User: The target is a cytoplasmic protein from Burkholderiales, possibly just one domain of it: MKPNFRILLSAFSPAPTVLRATLFKEIGWDDLVDNQAYWDTCAIRMSLALIKSGMTIPGRMEIKSGVHWGKFIEPGQSKLSSILARPGYLGRPERFKKSEAEEGIGQRSGIVSFFDIDPPSDTQHGHIDLVRPENNFRRCSSACYWGSSKVWFWPL

The starting minibinder is: EAMTADELLRLWNAAHDKYDGGYSSSSSSSSGSSSSDSDDALDRIADLSDEEWEILMEAERKQ

In silico complex, binder last:
Amino acid sequence: MKPNFRILLSAFSPAPTVLRATLFKEIGWDDLVDNQAYWDTCAIRMSLALIKSGMTIPGRMEIKSGVHWGKFIEPGQSKLSSILARPGYLGRPERFKKSEAEEGIGQRSGIVSFFDIDPPSDTQHGHIDLVRPENNFRRCSSACYWGSSKVWFWPL
Amino acid sequence: EAMTADELLRLWNAAHDKYDGGYSSSSSSSSGSSSSDSDDALDRIADLSDEEWEILMEAERKQ
Repeated sequence: MKPNFRILLSAFSPAPTVLRATLFKEIGWDDLVDNQAYWDTCAIRMSLALIKSGMTIPGRMEIKSGVHWGKFIEPGQSKLSSILARPGYLGRPERFKKSEAEEGIGQRSGIVSFFDIDPPSDTQHGHIDLVRPENNFRRCSSACYWGSSKVWFWPL
Repeated sequence: EAMTADELLRLWNAAHDKYDGGYSSSSSSSSGSSSSDSDDALDRIADLSDEEWEILMEAERKQ
């Protein structure tokens, strides 16, 4: 079942406004706050927003606290993207190569996943986010990486 | 020609190893697959049929 974008956007905890510690406390992962394996939180935030919007995610990590305890989060950006590509989830994404995504997405809203982001970091090679139009540009809730070599998009 | 369970698992691992390296014990392979291998694998994953998805998920569950 496809989530409603407006609901998903209101449920999303963007990195600039919701700190890691606050996010991890909500889901009962206080013991992981200083664990570098979970430093990149983009897929965690997306999984949680999707759960709040009514989707079940076959993820690897259990929510340990709050109203969604016992549900699962997929902390890996590429694995979450692949899960969402399944027919019972969001289905096949529109797929763009380097420099093609902004024109291809146009003024649509949805979920965007960036692969091979530029610049990468030791803890982040991809990023998944919500995207929506802002005037003649596109706004991501946490960050956009339009220089990425591969971009997947699901219109919502 | 449907892929076998072993081929699908190899595809799955190739697609995700570069991006998910921090979530399991990092026994050494921080640079698992090259960029072109993961790109090819991601494209194939995105195009899997319902049948291939079922085979893959069954194989992953048995691991």

Where do they meet?

Expert: The binder's first helix lies against target S78, K79, S82, F115, D116 and H125. Its second covers F115, K150 and W152 and reaches R92 and R95, while its third rests on R86. All structures and binding effects here are computed predictions, not laboratory measurements. Each round mutates the parent sequence, meaning the best binder so far.

User: Binder loop residue D20 forms a salt bridge with target R60, and S35 in helix 2 grazes target D116. Does D20E/S35K leave predicted binding better or worse?

Expert: Better, and both mutations carry forward. E20 keeps R60 and also pairs with target K79, while K35 bridges to D116. Longer charged side chains plausibly reach more partners, though neither mutation can take sole credit.

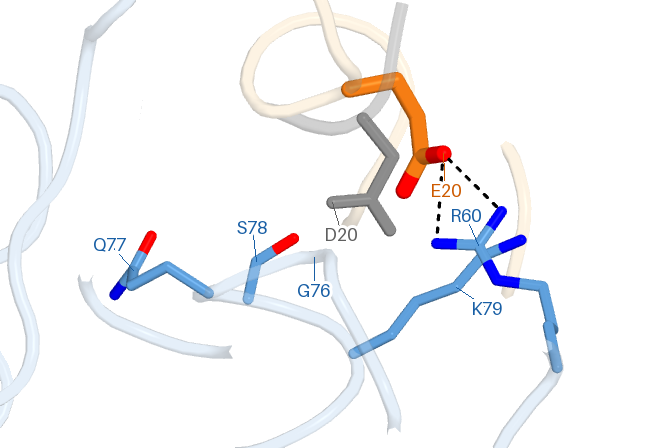
D20E near target R60 and K79, with the old side chain gray, the new one orange and target residues blue. Throughout, dashed lines are the polar contacts of just the one model drawn; some don't hold up in repeat predictions, and the text doesn't count them.

User: E20 now holds those two bridges, and D47 in helix 2 pairs with target R92 and R95. Which direction does binding move with E20S/D47H?

Expert: Sharply downward in the prediction, with no reliable binding pose. Removing two acids that face basic residues is a likely cause.

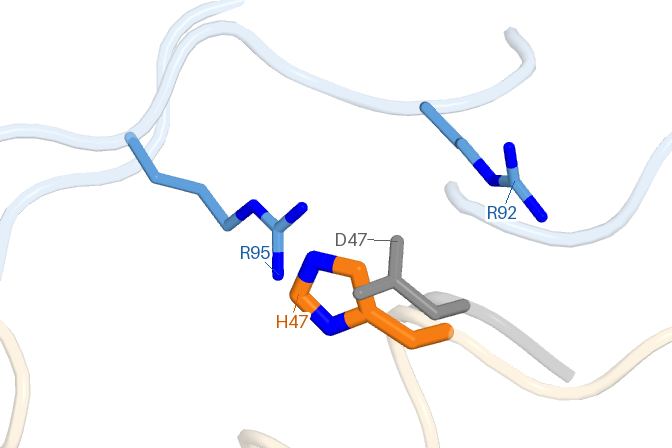
D47H overlaid on the parent's pose beside target R92 and R95.

User: In the binder's loop, Y23 brushes target Q36 and S25 brushes D122. After Y23E/S25F, how well does it bind?

Expert: Much less well, the model suggests. E23 hydrogen-bonds to target Y38 and F25 finds no lasting partner. Binder Y19 loses its hydrogen bond to the target's D116 backbone, so the loop changes may disturb neighboring contacts.

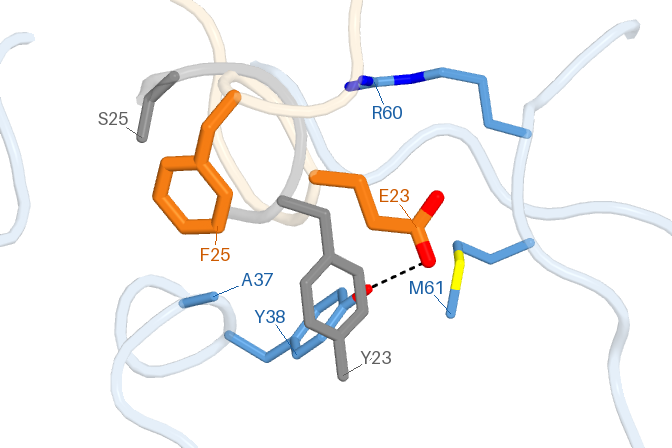
Y23E/S25F near target A37, Y38 and R60, with the old binder overlaid on the new pose.

User: A46 in helix 2 sits against target R95 and W152, and E20 still pairs with R60 and K79. Would E20I/A46Q be a gain or a loss?

Expert: A large predicted loss, and the binder docks differently. I20 has no stable contact, while Q46 hydrogen-bonds to target S78 and K150. The lost charge, the new polar group or both could be responsible.

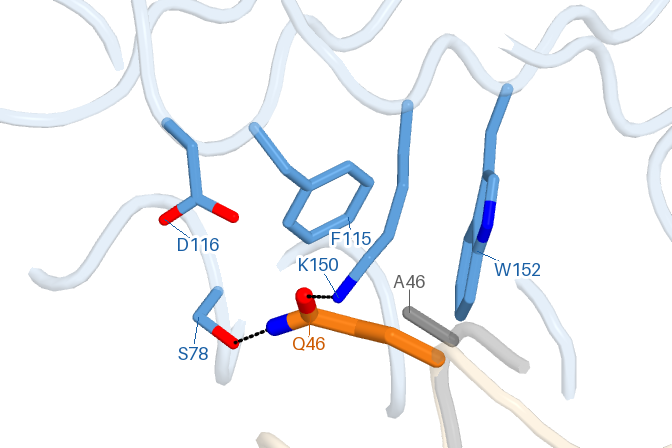
A46Q near target S78, F115 and K150, with the old binder overlaid on the new pose.

User: L42 in helix 2 nestles against target F115, K150 and W152. Is the L42I version a better binder than the parent sequence?

Expert: No, it is predicted to be far poorer. I42 keeps both aromatic partners but loses K150, as does binder D39. Isoleucine branches closer to the backbone, so this patch seems to select for shape as well as hydrophobicity.

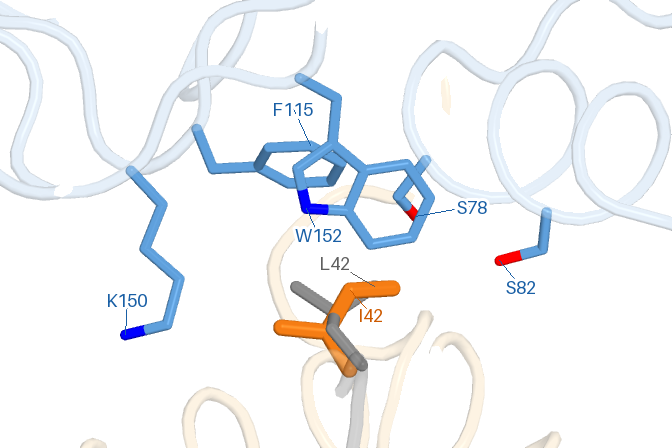
L42I beside target F115, K150 and W152.

User: Take L42 on that same patch, plus S25, which skims target D122. Does S25N/L42R leave binding better or worse?

Expert: Far worse in the model, which cannot place the binder confidently. Arginine probably suits an aromatic patch bordered by K150 poorly, although S25N may contribute.

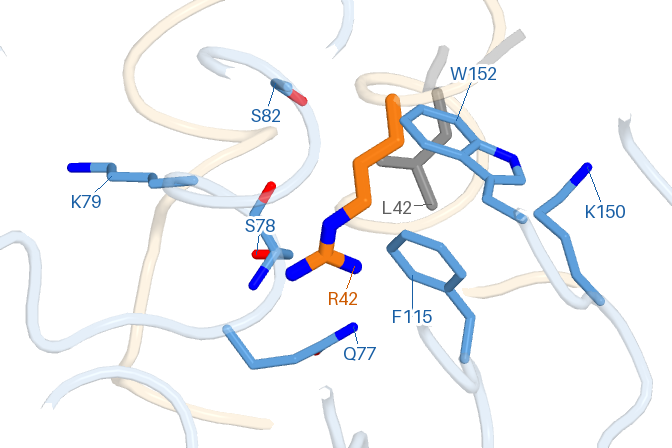
L42R overlaid on the parent's pose near target F115, K150 and W152.

User: D39 in helix 2 leans on target K150. Which direction does binding move with D39N?

Expert: Predicted binding falls steeply. N39 keeps K150 and hydrogen-bonds to target D116, but binder K18 and Y19 lose their bonds to D116. The amide may compete for that residue, and it also gives up a negative charge near K150.

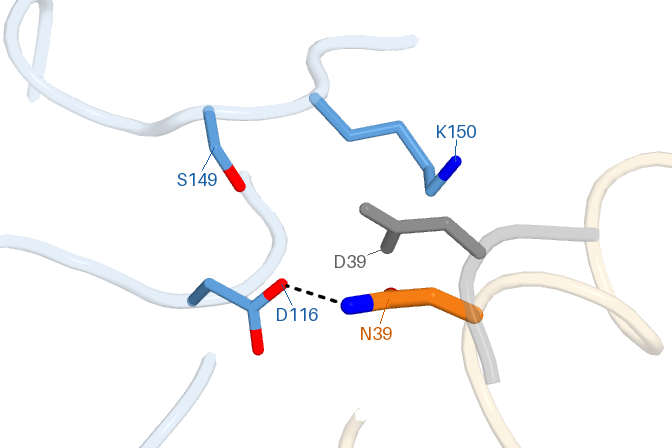
D39N among target D116, S149 and K150.

User: Y19 in helix 1 touches target S78, F115, H125 and G126 and hydrogen-bonds to the D116 backbone. M57 in helix 3 only grazes R86. After Y19K/M57F, how well does the binder bind?

Expert: Far less well, by prediction, and no dependable pose emerges. Losing the well-connected tyrosine is the likelier cause, but the pair cannot establish that.

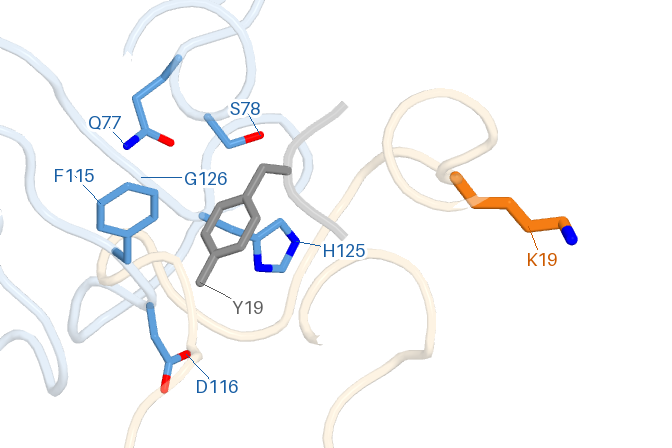
Y19K overlaid on the parent's pose near target F115, D116 and H125.

User: A46 contacts target R95 and W152. Would A46I be a gain or a loss?

Expert: A predicted gain, and it joins the parent sequence. I46 keeps both partners and adds target A85 and R92. It probably fills space that alanine leaves empty, outweighing the loss of binder D47's bridge to R95 and some backbone hydrogen bonds.

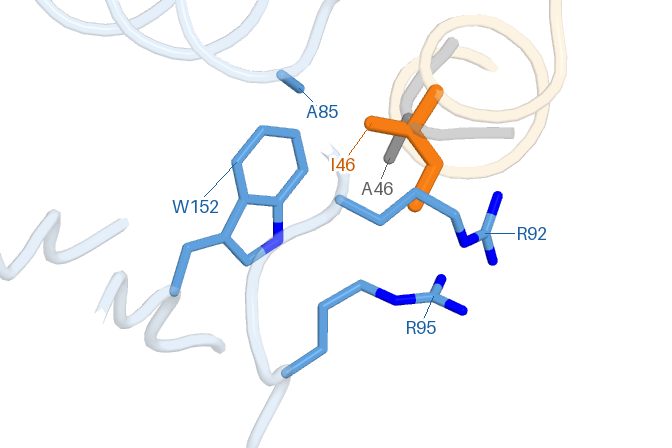
A46I among target A85, R92, R95 and W152.

User: I46 now fills that spot, while E20 bridges to target R60 and lies against K79. Is the E20L/I46L version a better binder?

Expert: No, the model rates it much poorer and finds no convincing pose. Leucine may fit position 46 badly, but every variant so far lacking the acid at 20 also fares badly, so the blame is unresolved.

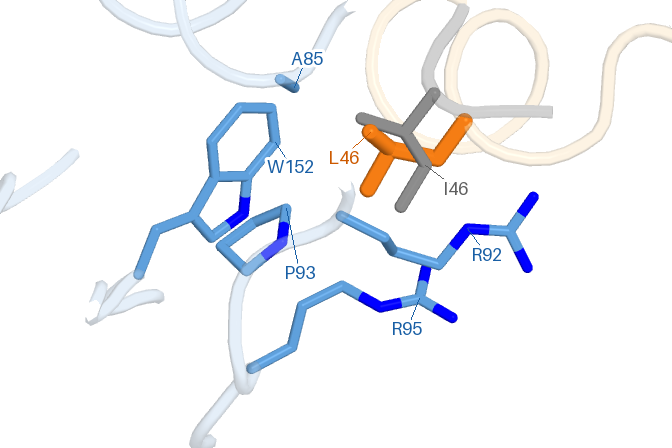
I46L near target A85, R92, R95 and W152.

User: Binder E60, in helix 3, forms a salt bridge with target K79. Does E60H leave binding better or worse?

Expert: Worse, as modelled. H60 makes only glancing contact with target R60, and binder Y19 loses H125, G126 and its D116 hydrogen bond. The missing salt bridge may have helped hold the binder in position.

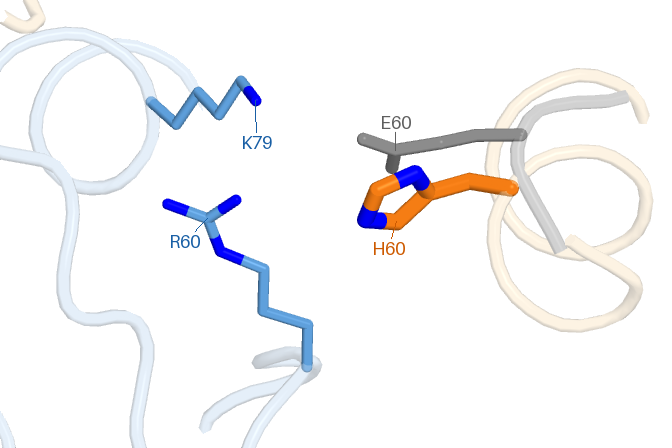
Binder mutation E60H near target R60 and K79.

User: L42 covers target F115, K150 and W152, and W53 in helix 3 lies on S82 and R86. Which direction does binding move with L42N/W53Y?

Expert: Far downward, with no trustworthy predicted pose. Polar asparagine probably cannot replace leucine against aromatic rings, and the smaller ring at 53 may add to the cost.

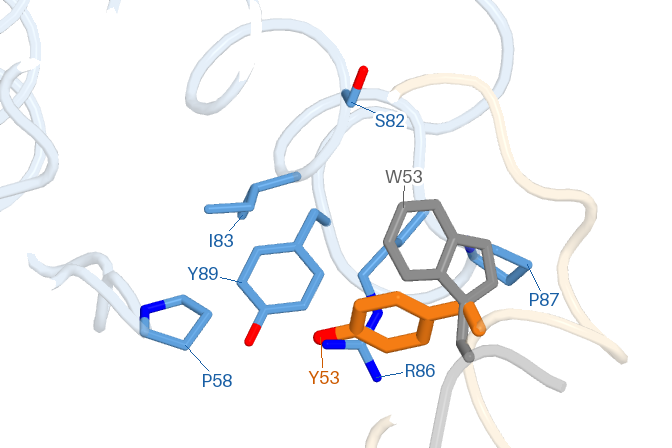
W53Y overlaid on the parent's pose near target S82, I83 and R86.

User: W12 in helix 1 rests on target K79 and S82, and Y19 occupies its site by F115 and H125. After W12Y/Y19W, how well does the binder bind?

Expert: The prediction is much weaker binding, without a settled pose. Aromatic character alone seems insufficient at one or both positions: tryptophan lacks tyrosine's hydroxyl, and tyrosine covers less surface.

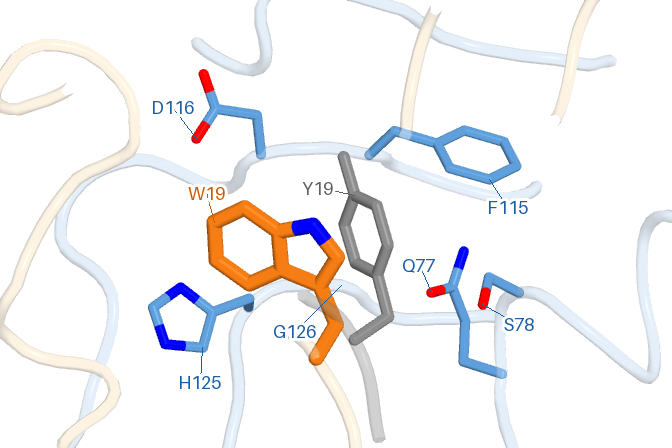
Y19W overlaid on the parent's pose near target F115, D116 and H125.

User: In the current parent sequence, Y23 touches target Y38, R60, M61 and P75, while binder E60 pairs with K79. Would Y23R/E60H be a gain or a loss?

Expert: A loss in the prediction. R23 hydrogen-bonds to the target's A37 backbone but sits near the like charge of R60, and binder H60 rests on that same arginine. E60H alone is also worse, so it may explain the result.

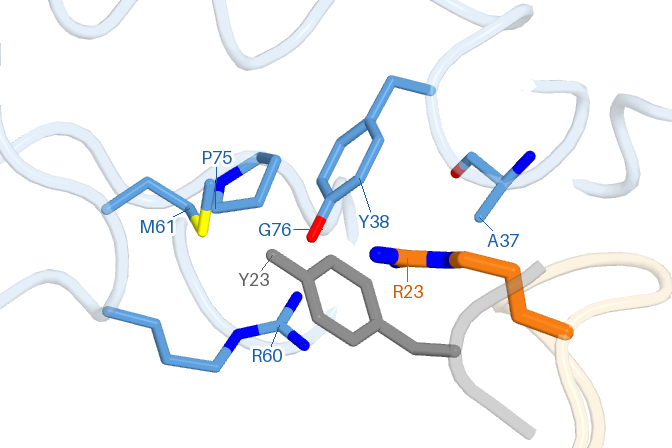
Y23R near target A37, Y38 and R60.

User: Y19 has its ring by target F115 and H125 and its hydrogen bond to D116. Is the Y19M version a better binder?

Expert: No, it is expected to be far poorer, and its placement is uncertain. With only this mutation present, the result suggests that a flexible hydrophobic chain cannot replace the ring and hydroxyl.

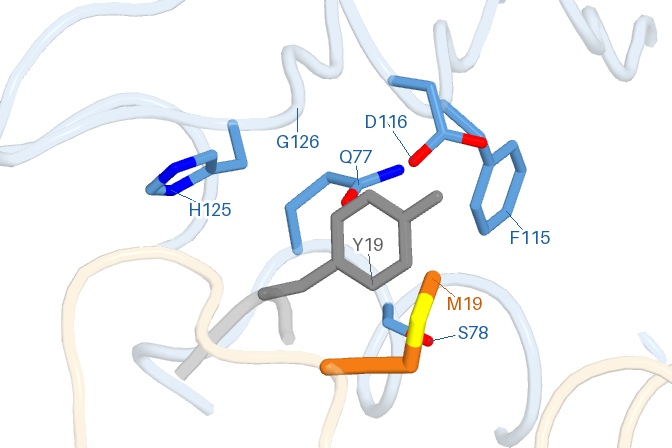
Y19M near target F115, D116 and H125.

User: H16 in helix 1 hydrogen-bonds to target S78 and S82 and presses against K79. Does H16Q leave binding better or worse?

Expert: Much worse by prediction, leaving no credible pose. Glutamine can hydrogen-bond too, so histidine's rigid ring probably supplies the geometry that engages both serines.

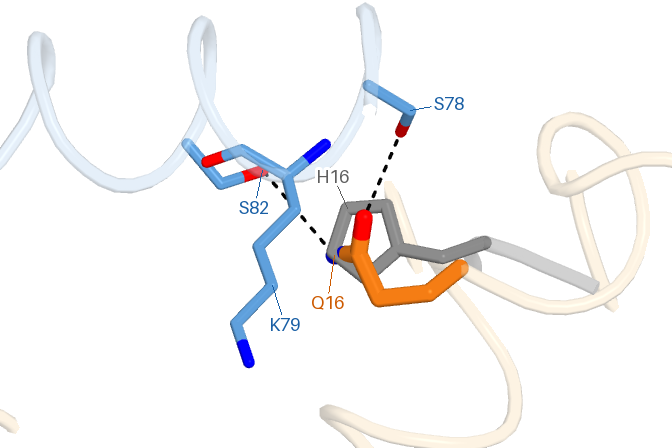
H16Q beside target S78, K79 and S82.

User: D47 pairs with target R92, and Y19 sits among S78, F115 and H125. Which direction does binding move with Y19K/D47T?

Expert: Strongly downward in the model, and the binder shifts to another pose. K19 has no consistent partner and T47 lands on target K150. Losing both the tyrosine and a salt bridge plausibly undermines the original arrangement.

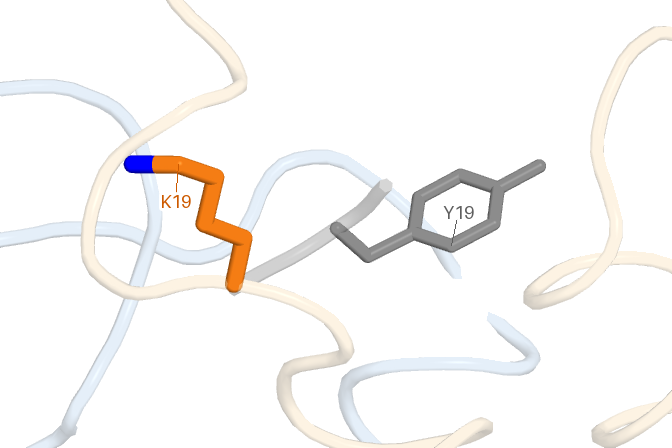
Y19K, with the old binder overlaid on the new pose and no target residue close enough to draw.

User: Y19 still contacts target S78, F115, D116, H125 and G126. After Y19A, how well does the binder bind?

Expert: Probably far less well, and no firm pose is predicted. Alanine should not clash with anything, which suggests that tyrosine's own contacts are what matters.

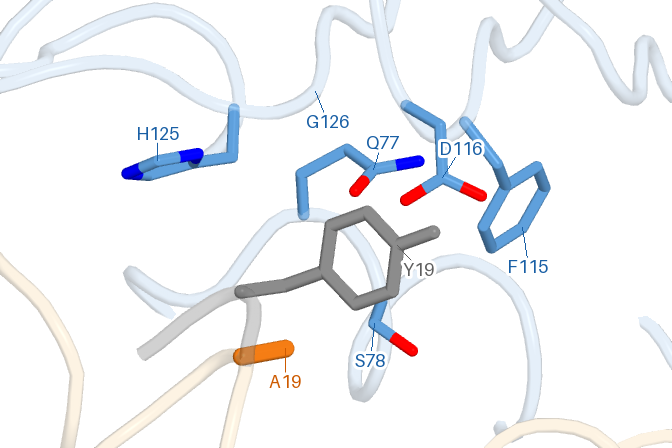
Y19A near target S78, F115, D116 and H125.

User: Loop residue Y23 touches target Y38, R60, M61 and P75, while S25 has no regular partner. Would Y23S/S25G be a gain or a loss?

Expert: A predicted gain, and both mutations are kept. Neither new residue holds on to the target, but binder L48's backbone and D50 now bond to target R86, and W53 trades S82 for I83. A less bulky loop might let the helices settle differently, though the contacts do not clearly explain the gain.

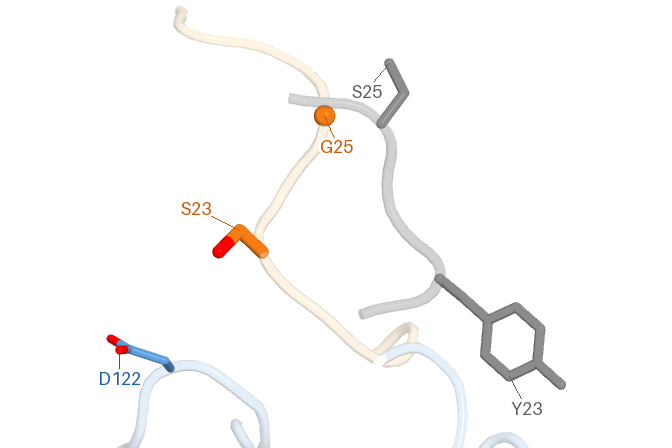
Y23S/S25G near target D122, with the old binder overlaid on the new pose.

User: Which design comes out best, and what does this target want?

Expert: The best carries D20E/Y23S/S25G/S35K/A46I, with a confidently modelled interface and far better predicted binding than the start: EAMTADELLRLWNAAHDKYEGGSSGSSSSSSGSSKSDSDDALDRIIDLSDEEWEILMEAERKQ

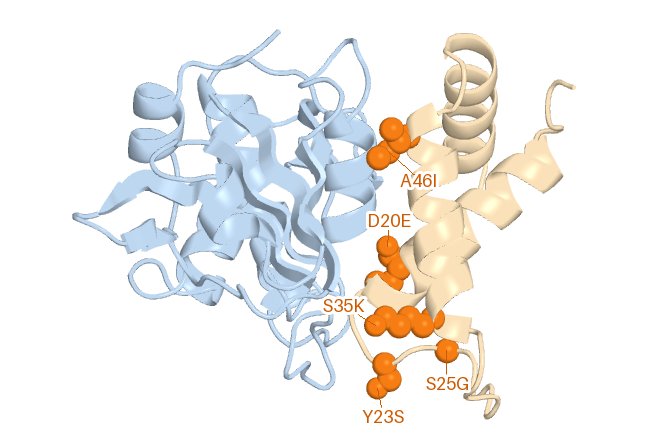
The final complex, with the target pale blue, the binder pale orange and side chains that differ from the start as orange spheres.

The predictions favor closely fitted side chains at the center: binder H16 for target S78 and S82, Y19 for F115, H125 and the D116 backbone, L42 for F115 and W152, and I46 for R92, R95 and W152. W12 and W53 add broad packing, though neither is mutated alone.

Around them, the model favors complementary charges: binder E20 for target R60, binder E60 for K79, D39 and D43 near K150, D47 for R92 and D50 for R86, with K18 and K35 facing D116. Small residues at loop positions 23 and 25 do well together. The predictions argue against removing those acids, placing polar side chains at 42, or assuming that a similar residue can stand in for H16, Y19 or L42.